User: The target is a phage tail assembly protein.

Target sequence: MKHEVIINNKKYEMPKMDVDTYMEYLEIRDDIMGTEKKNGLYTAAQFRKMMDCICMVYGNQFTVDELKDKDTGLGVAAIIMEFASIETSLGDEVNAKVEKLQENFSNGK

Starting antibody Fv, numbered sequentially along each chain: VH: EVQLVESGGGLVQPGGSLRLSCAASGFILGYSLIHWVRQAPGKGLEWVASIFTHDPFTYYADSVKGRFTISADTSKNTAYLQMNSLRAEDTAVYYCARDYNGIDMAYWGQGTLVTVSS VL: DIQMTQSPSSLSASVGDRVTITCRASQSNNIFVAWYQQKPGKAPKLLIYSNDNLASGVPSRFSGSRSGTDFTLTISSLQPEDFATYYCQQHSIPPYTFGQGTKVEIK

Backbone model:
Amino acid sequence: MKHEVIINNKKYEMPKMDVDTYMEYLEIRDDIMGTEKKNGLYTAAQFRKMMDCICMVYGNQFTVDELKDKDTGLGVAAIIMEFASIETSLGDEVNAKVEKLQENFSNGK
Amino acid sequence: EVQLVESGGGLVQPGGSLRLSCAASGFILGYSLIHWVRQAPGKGLEWVASIFTHDPFTYYADSVKGRFTISADTSKNTAYLQMNSLRAEDTAVYYCARDYNGIDMAYWGQGTLVTVSS
Amino acid sequence: DIQMTQSPSSLSASVGDRVTITCRASQSNNIFVAWYQQKPGKAPKLLIYSNDNLASGVPSRFSGSRSGTDFTLTISSLQPEDFATYYCQQHSIPPYTFGQGTKVEIK
Repeated sequence: MKHEVIINNKKYEMPKMDVDTYMEYLEIRDDIMGTEKKNGLYTAAQFRKMMDCICMVYGNQFTVDELKDKDTGLGVAAIIMEFASIETSLGDEVNAKVEKLQENFSNGK
Repeated sequence: EVQLVESGGGLVQPGGSLRLSCAASGFILGYSLIHWVRQAPGKGLEWVASIFTHDPFTYYADSVKGRFTISADTSKNTAYLQMNSLRAEDTAVYYCARDYNGIDMAYWGQGTLVTVSS
Repeated sequence: DIQMTQSPSSLSASVGDRVTITCRASQSNNIFVAWYQQKPGKAPKLLIYSNDNLASGVPSRFSGSRSGTDFTLTISSLQPEDFATYYCQQHSIPPYTFGQGTKVEIK
């Protein structure tokens, strides 16, 4: 999964997430999961939180209005996928540290 | 070393069920995007299902919706594909694959053969 | 759903030839395409991700490009080990559709 998005023919890359951004992302994610989606669909309130969260984790390089623009932004499915993909950025960072720890144990014999 | 190892394939009658496993090693499965991709004998690749392993956002091909369920057990570092109401057209080698660091399906298992036949 | 139409379905070429394989997407917005090589009895191998990025360990004779809804895999000088079937895939939104494949045979 990519940590980048194209809006209005401009590519934006997700910056490394700082602790405050990560904590806010967790709060939004837990809120969305705790309210459960209705019959496989998110509520309008949940969808707004997804868009806000995407903008935040991208360092506010674009606005919600730019993100959702019908002509130059992302569609509903792409927005949901982009929100879902945020956890893989965290997983990639964790797994990079796991690889380093495994190397250090091998070399530290 | 990152590895994905599929298991659970075999011969099954139409209408039957199988559960495929994708055992991960060399990485922590949580917070990952995992896929199942199948290939019928002599045919092309077909995407089947995907899961984000923590929040379990799940996605399915129309051909398997309602019959297949993708899941993950992060405590066992393993993803699963529960296949119900199997049909002859589900006969294929089933691969699991993983995205890594923005790289699409960077890691693939060796595949497991599922044969659905009377 | 995004459809990926791959062409040609097969081709024959000589060692040293330039080979071009094309996928056309049914939509143009925010599409990232990956390219895979598959040899008989083996799992697919990623060659190109995000339209034009070379995967680790893949020879530089492989390249990817995009023009509108047309996505292209190019092998600049075909080698004997490049005998394989090649697949494109859109990997932006589900369904993550593959192209039909292109079998590359050496004359």

Model: All structures and outcomes here are computed predictions, and none has been checked by experiment.

User: What does heavy Y100K do?

Model: It ranks worse than the start. Heavy Tyr100, in CDR-H3, has no consistent target contact, and the lysine design cannot be placed reliably, so contacts do not explain the drop.

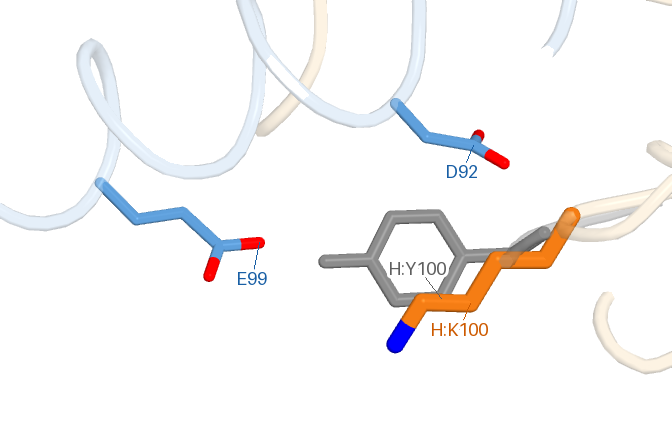
Heavy Y100K overlaid on the earlier pose, with the old side chain gray, the new one orange, and target Asp92 and Glu99 blue. The close-ups each come from a single predicted structure, whose polar contacts are dashed; the discussion ignores those that don't recur across predictions.

User: And heavy F52M?

Model: Predicted affinity is about the same, so phenylalanine stays. In CDR-H2, heavy Phe52 rests against target Met81, Ala84, Ser85 and Thr88. Methionine keeps all but Thr88, suggesting that another sizeable hydrophobic side chain can cover this helical patch.

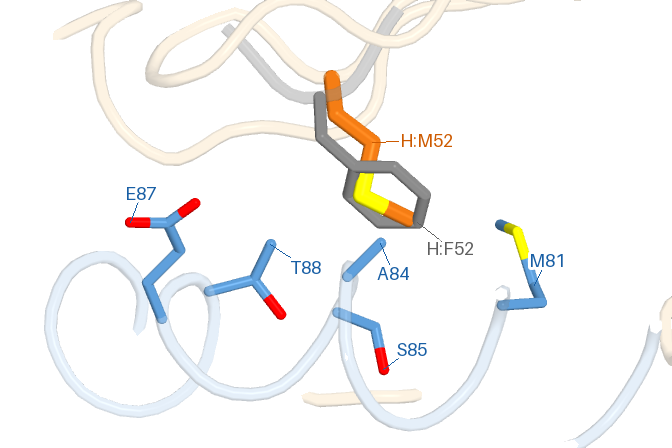
Heavy F52M with target Met81, Ala84, Ser85 and Thr88.

User: What about heavy F27L?

Model: This design is predicted to bind worse. Heavy Phe27, in CDR-H1, only grazes target Asn95, and the leucine design has no dependable pose, leaving the cause unclear.

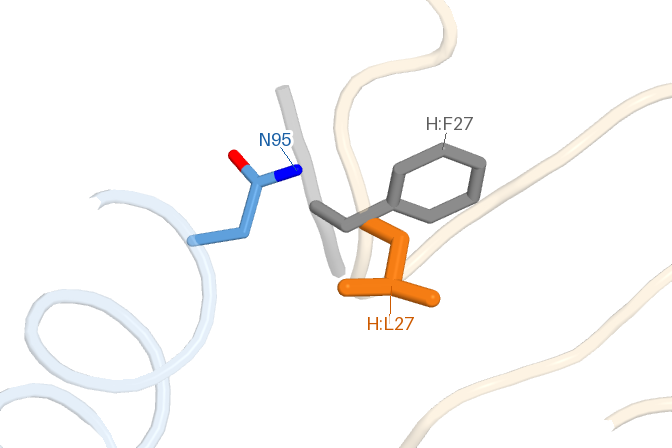
Heavy F27L near target Asn95.

User: How does light N53D fare?

Model: Predicted affinity increases greatly, making this the best design so far. Light Asn53, in CDR-L2, has no stable partner, whereas aspartate forms salt bridges with target Lys2 and Lys11. These probably outweigh repulsion from nearby target Glu4. Contacts also appear in CDR-H3, where heavy Tyr100 meets target Asp92 and heavy Asn101 hydrogen-bonds to the backbone of target Lys2.

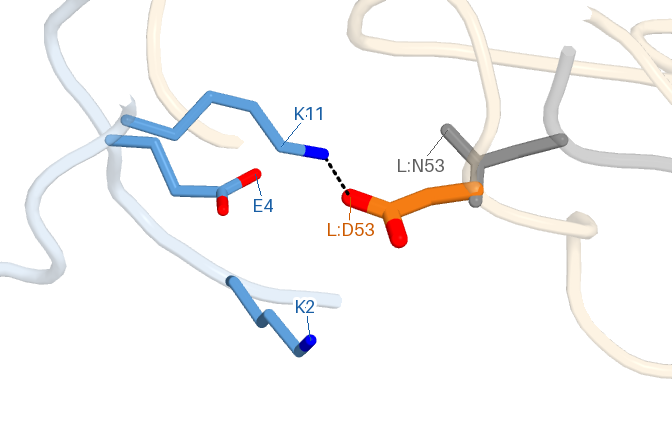
Light N53D with target Lys2, Glu4 and Lys11.

User: With that carried forward, what does heavy S32A do?

Model: It ranks about level and is not kept. Serine and alanine both just brush target Thr88 from CDR-H1, so the hydroxyl seems dispensable.

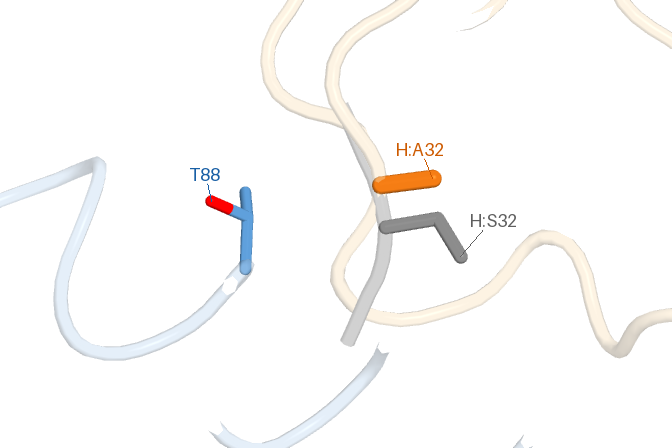
Heavy S32A beside target Thr88.

User: And light S50D?

Model: It is predicted to bind far worse. Light Ser50, in CDR-L2, hydrogen-bonds to target Glu4 and, through its own backbone, to target Lys11. The new pose is uncertain, but aspartate would plausibly replace a hydrogen bond with repulsion from Glu4.

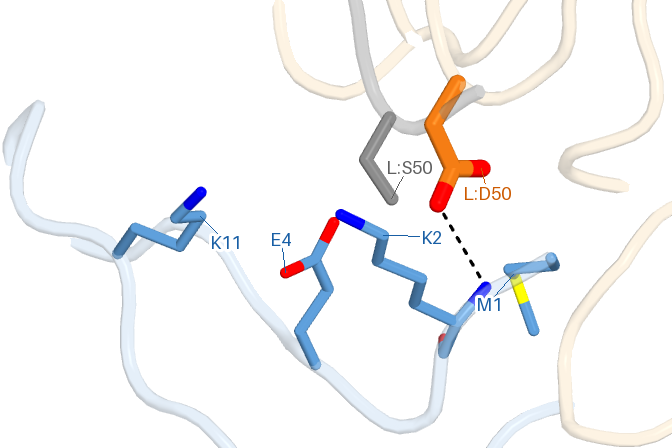
Light S50D with target Met1, Lys2, Glu4 and Lys11.

User: What happens with light Y49M?

Model: Predicted affinity decreases sharply. Light Tyr49, a framework residue, lies against target Met1 and hydrogen-bonds to the backbone of target Lys2. Methionine lacks both ring and hydroxyl, a possible cause, though no reliable pose confirms it.

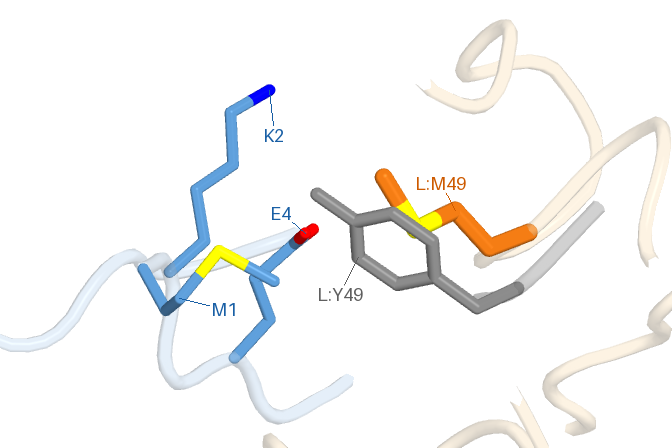
Light Y49M with target Met1, Lys2 and Glu4.

User: How about light N30V?

Model: That ranks far worse. From CDR-L1, light Asn30 nestles against target Ile6, Ile7 and Leu74 and hydrogen-bonds to the target backbone at Asn8, Asn9, Thr72 and Gly73. The valine design's placement is unresolved, but its side chain cannot make those bonds, which probably explains the loss.

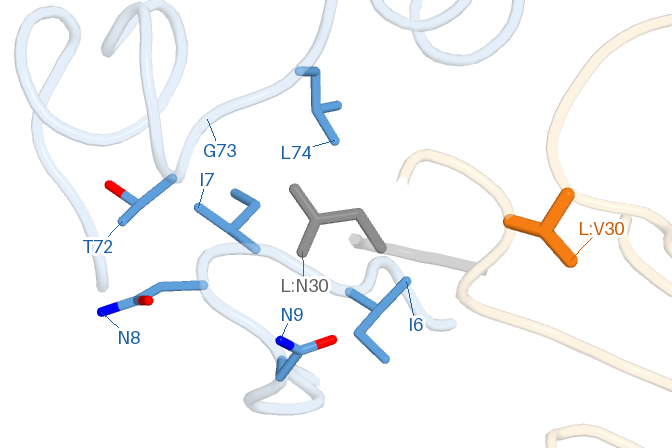
Light N30V overlaid on the earlier pose, with target Ile6 to Asn9 and Thr72 to Leu74.

User: What does heavy D55F do?

Model: It is predicted to bind better and becomes the best design so far. Before the swap, heavy Asp55 in CDR-H2 only skims target Met33. Phenylalanine settles against target Ile32, Met33, Phe83 and Ala84, a hydrophobic patch that likely suits a ring better than a charge. Elsewhere, the backbone of heavy Tyr100 gains a hydrogen bond to target Thr88.

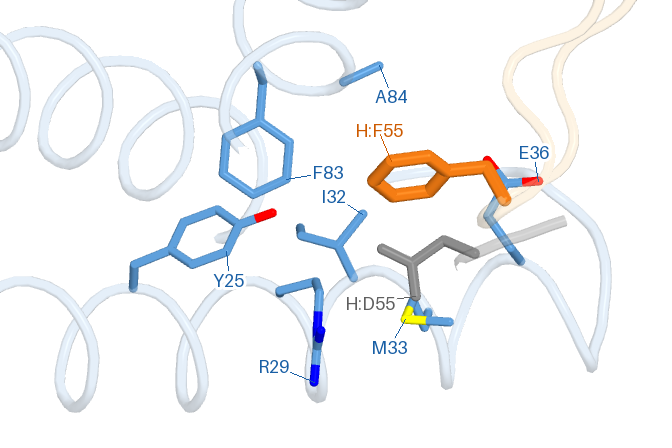
Heavy D55F with target residues including Ile32, Met33, Phe83 and Ala84.

User: Keeping both swaps, what about light I93V?

Model: The ranking hardly moves, so isoleucine stays. Light Ile93, in CDR-L3, lightly touches target Ala77, Ala78 and Met81, while valine sits against Ala78. Either branched side chain appears adequate.

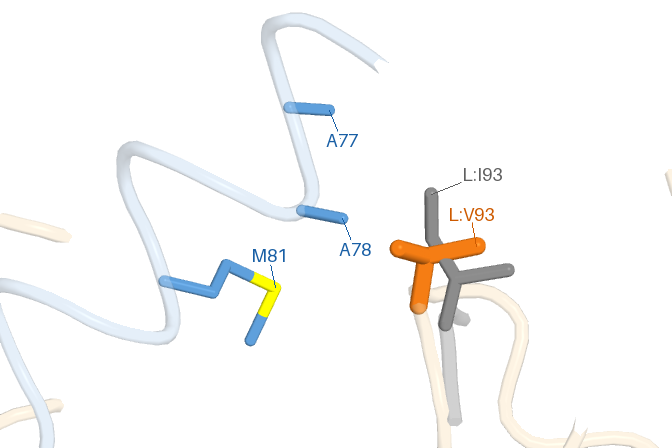
Light I93V with target Ala77, Ala78 and Met81.

User: And heavy L33N?

Model: Predicted affinity decreases steeply. Heavy Leu33, in CDR-H1, scarcely reaches target Thr88, and asparagine only grazes target Ser85 and Thr88, so direct contacts explain little. However, heavy Phe52 loses target Ser85 and heavy Tyr100 loses its bond to Thr88, suggesting that leucine supports neighboring loops.

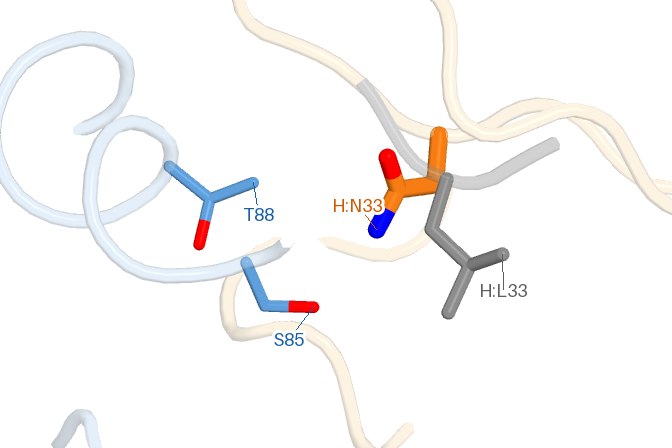
Heavy L33N near target Ser85 and Thr88.

User: How does light N30I compare?

Model: It ranks far worse than the best design so far. Isoleucine holds none of asparagine's contacts, and light Phe32 loses its packing against target Glu4 and Lys11. As with valine, a branched hydrophobic group apparently cannot replace an amide that bonds to the target backbone.

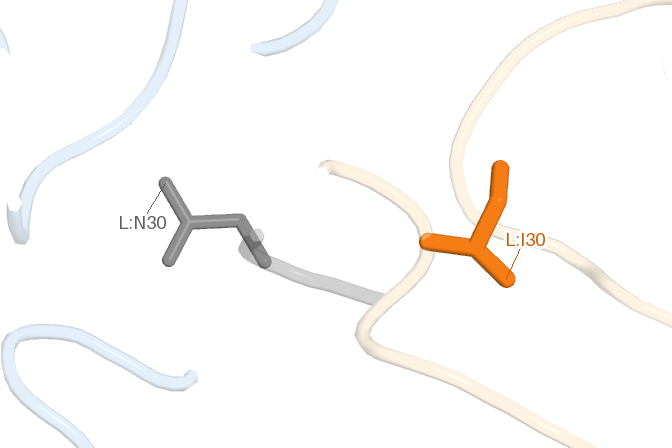
Light N30I, with the old binder overlaid on the new pose.

User: What about heavy R98L?

Model: This design is predicted to bind far worse. Heavy Arg98, in CDR-H3, forms a salt bridge with target Asp92, while leucine finds no lasting partner. Heavy Tyr100 and Asn101 also lose contacts with target Met1 and Lys2, respectively, so arginine may both pair charges and position the loop.

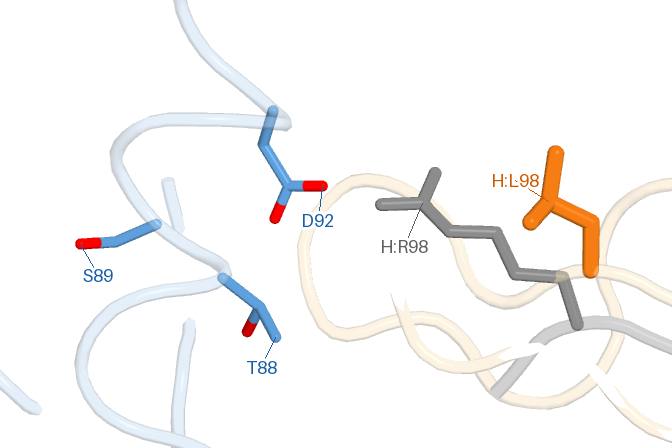
Heavy R98L with target Thr88, Ser89 and Asp92.

User: What does heavy Y100K do in the present design?

Model: It ranks worse. Heavy Tyr100 now lies against target Met1, Ser89 and Asp92, and its backbone hydrogen-bonds to target Thr88 and Ser89. Lysine retains only Met1 and forms no salt bridge with Asp92, so the ring probably seats this loop better.

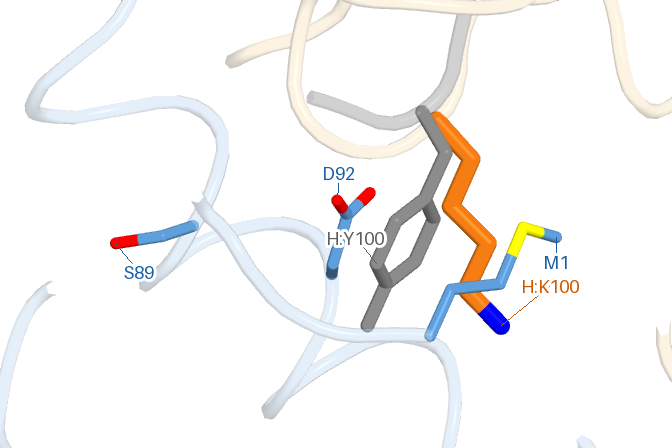
Heavy Y100K with target Met1, Ser89 and Asp92.

User: And heavy F55A?

Model: There is a large decrease in predicted affinity. Where phenylalanine covers target Ile32, Met33, Phe83 and Ala84, alanine merely brushes target Met33 and Lys37. This suggests that the benefit of heavy D55F comes from filling the patch, beyond simply removing a charge.

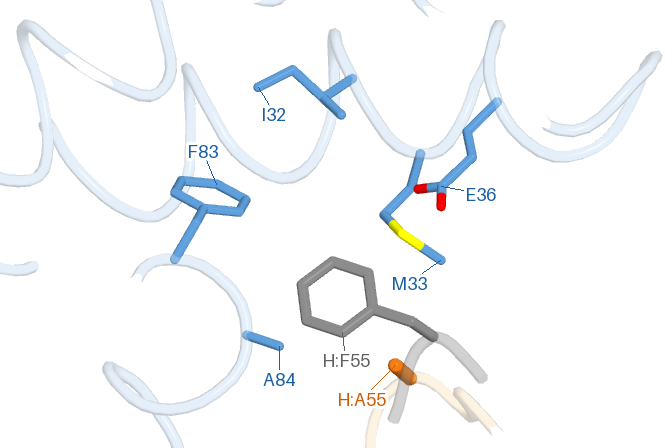
Heavy F55A with target Ile32, Met33, Glu36, Phe83 and Ala84.

User: How does heavy F27Y fare?

Model: It is predicted to bind worse. Heavy Phe27 has marginal contact with target Asp92 and Asn95. Tyrosine presses more closely on Asn95, but heavy Tyr100 loses its bond to target Thr88. Since leucine also ranks worse, phenylalanine may help shape CDR-H1, though the contacts do not establish that.

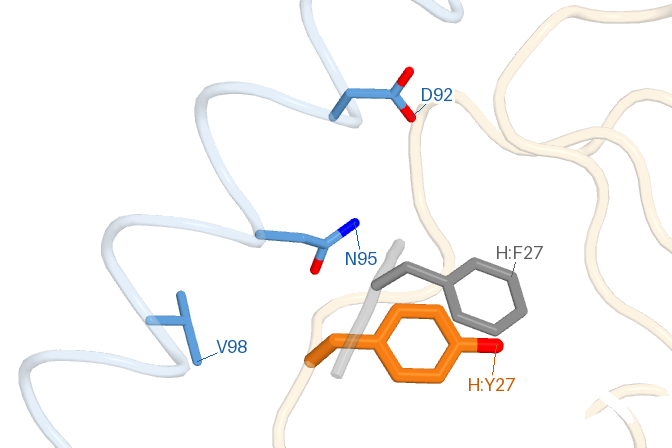
Heavy F27Y with target Asp92, Asn95 and Val98.

User: Which design is best overall?

Model: The one carrying light N53D and heavy D55F. It ranks far better than the start, and its interface is predicted with moderate confidence.

Its sequence: VH: EVQLVESGGGLVQPGGSLRLSCAASGFILGYSLIHWVRQAPGKGLEWVASIFTHFPFTYYADSVKGRFTISADTSKNTAYLQMNSLRAEDTAVYYCARDYNGIDMAYWGQGTLVTVSS VL: DIQMTQSPSSLSASVGDRVTITCRASQSNNIFVAWYQQKPGKAPKLLIYSNDDLASGVPSRFSGSRSGTDFTLTISSLQPEDFATYYCQQHSIPPYTFGQGTKVEIK

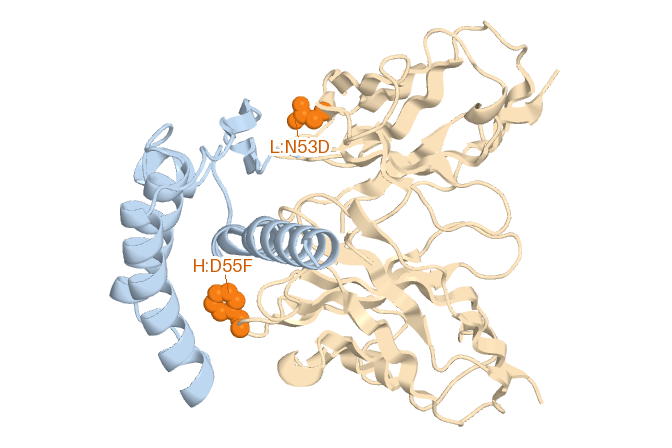
The final complex, with the target pale blue, the binder pale orange, and light N53D and heavy D55F as orange spheres.

User: What does this target want from a binder?

Model: On the light chain, the predictions favor an acidic residue at 53 facing target Lys2 and Lys11, with hydrogen bonds from light Asn30, Tyr49 and Ser50. On the heavy chain, they favor an aromatic ring at 55 and a sizeable hydrophobic side chain at 52 against the target helices, tyrosine at 100, and arginine at 98 opposite target Asp92.

They argue against an acid at light 50 beside target Glu4, branched hydrophobic residues at light 30, methionine at light 49, lysine at heavy 100 and a small side chain at heavy 55. They also favor keeping heavy Phe27 and Leu33, despite how little either touches the target.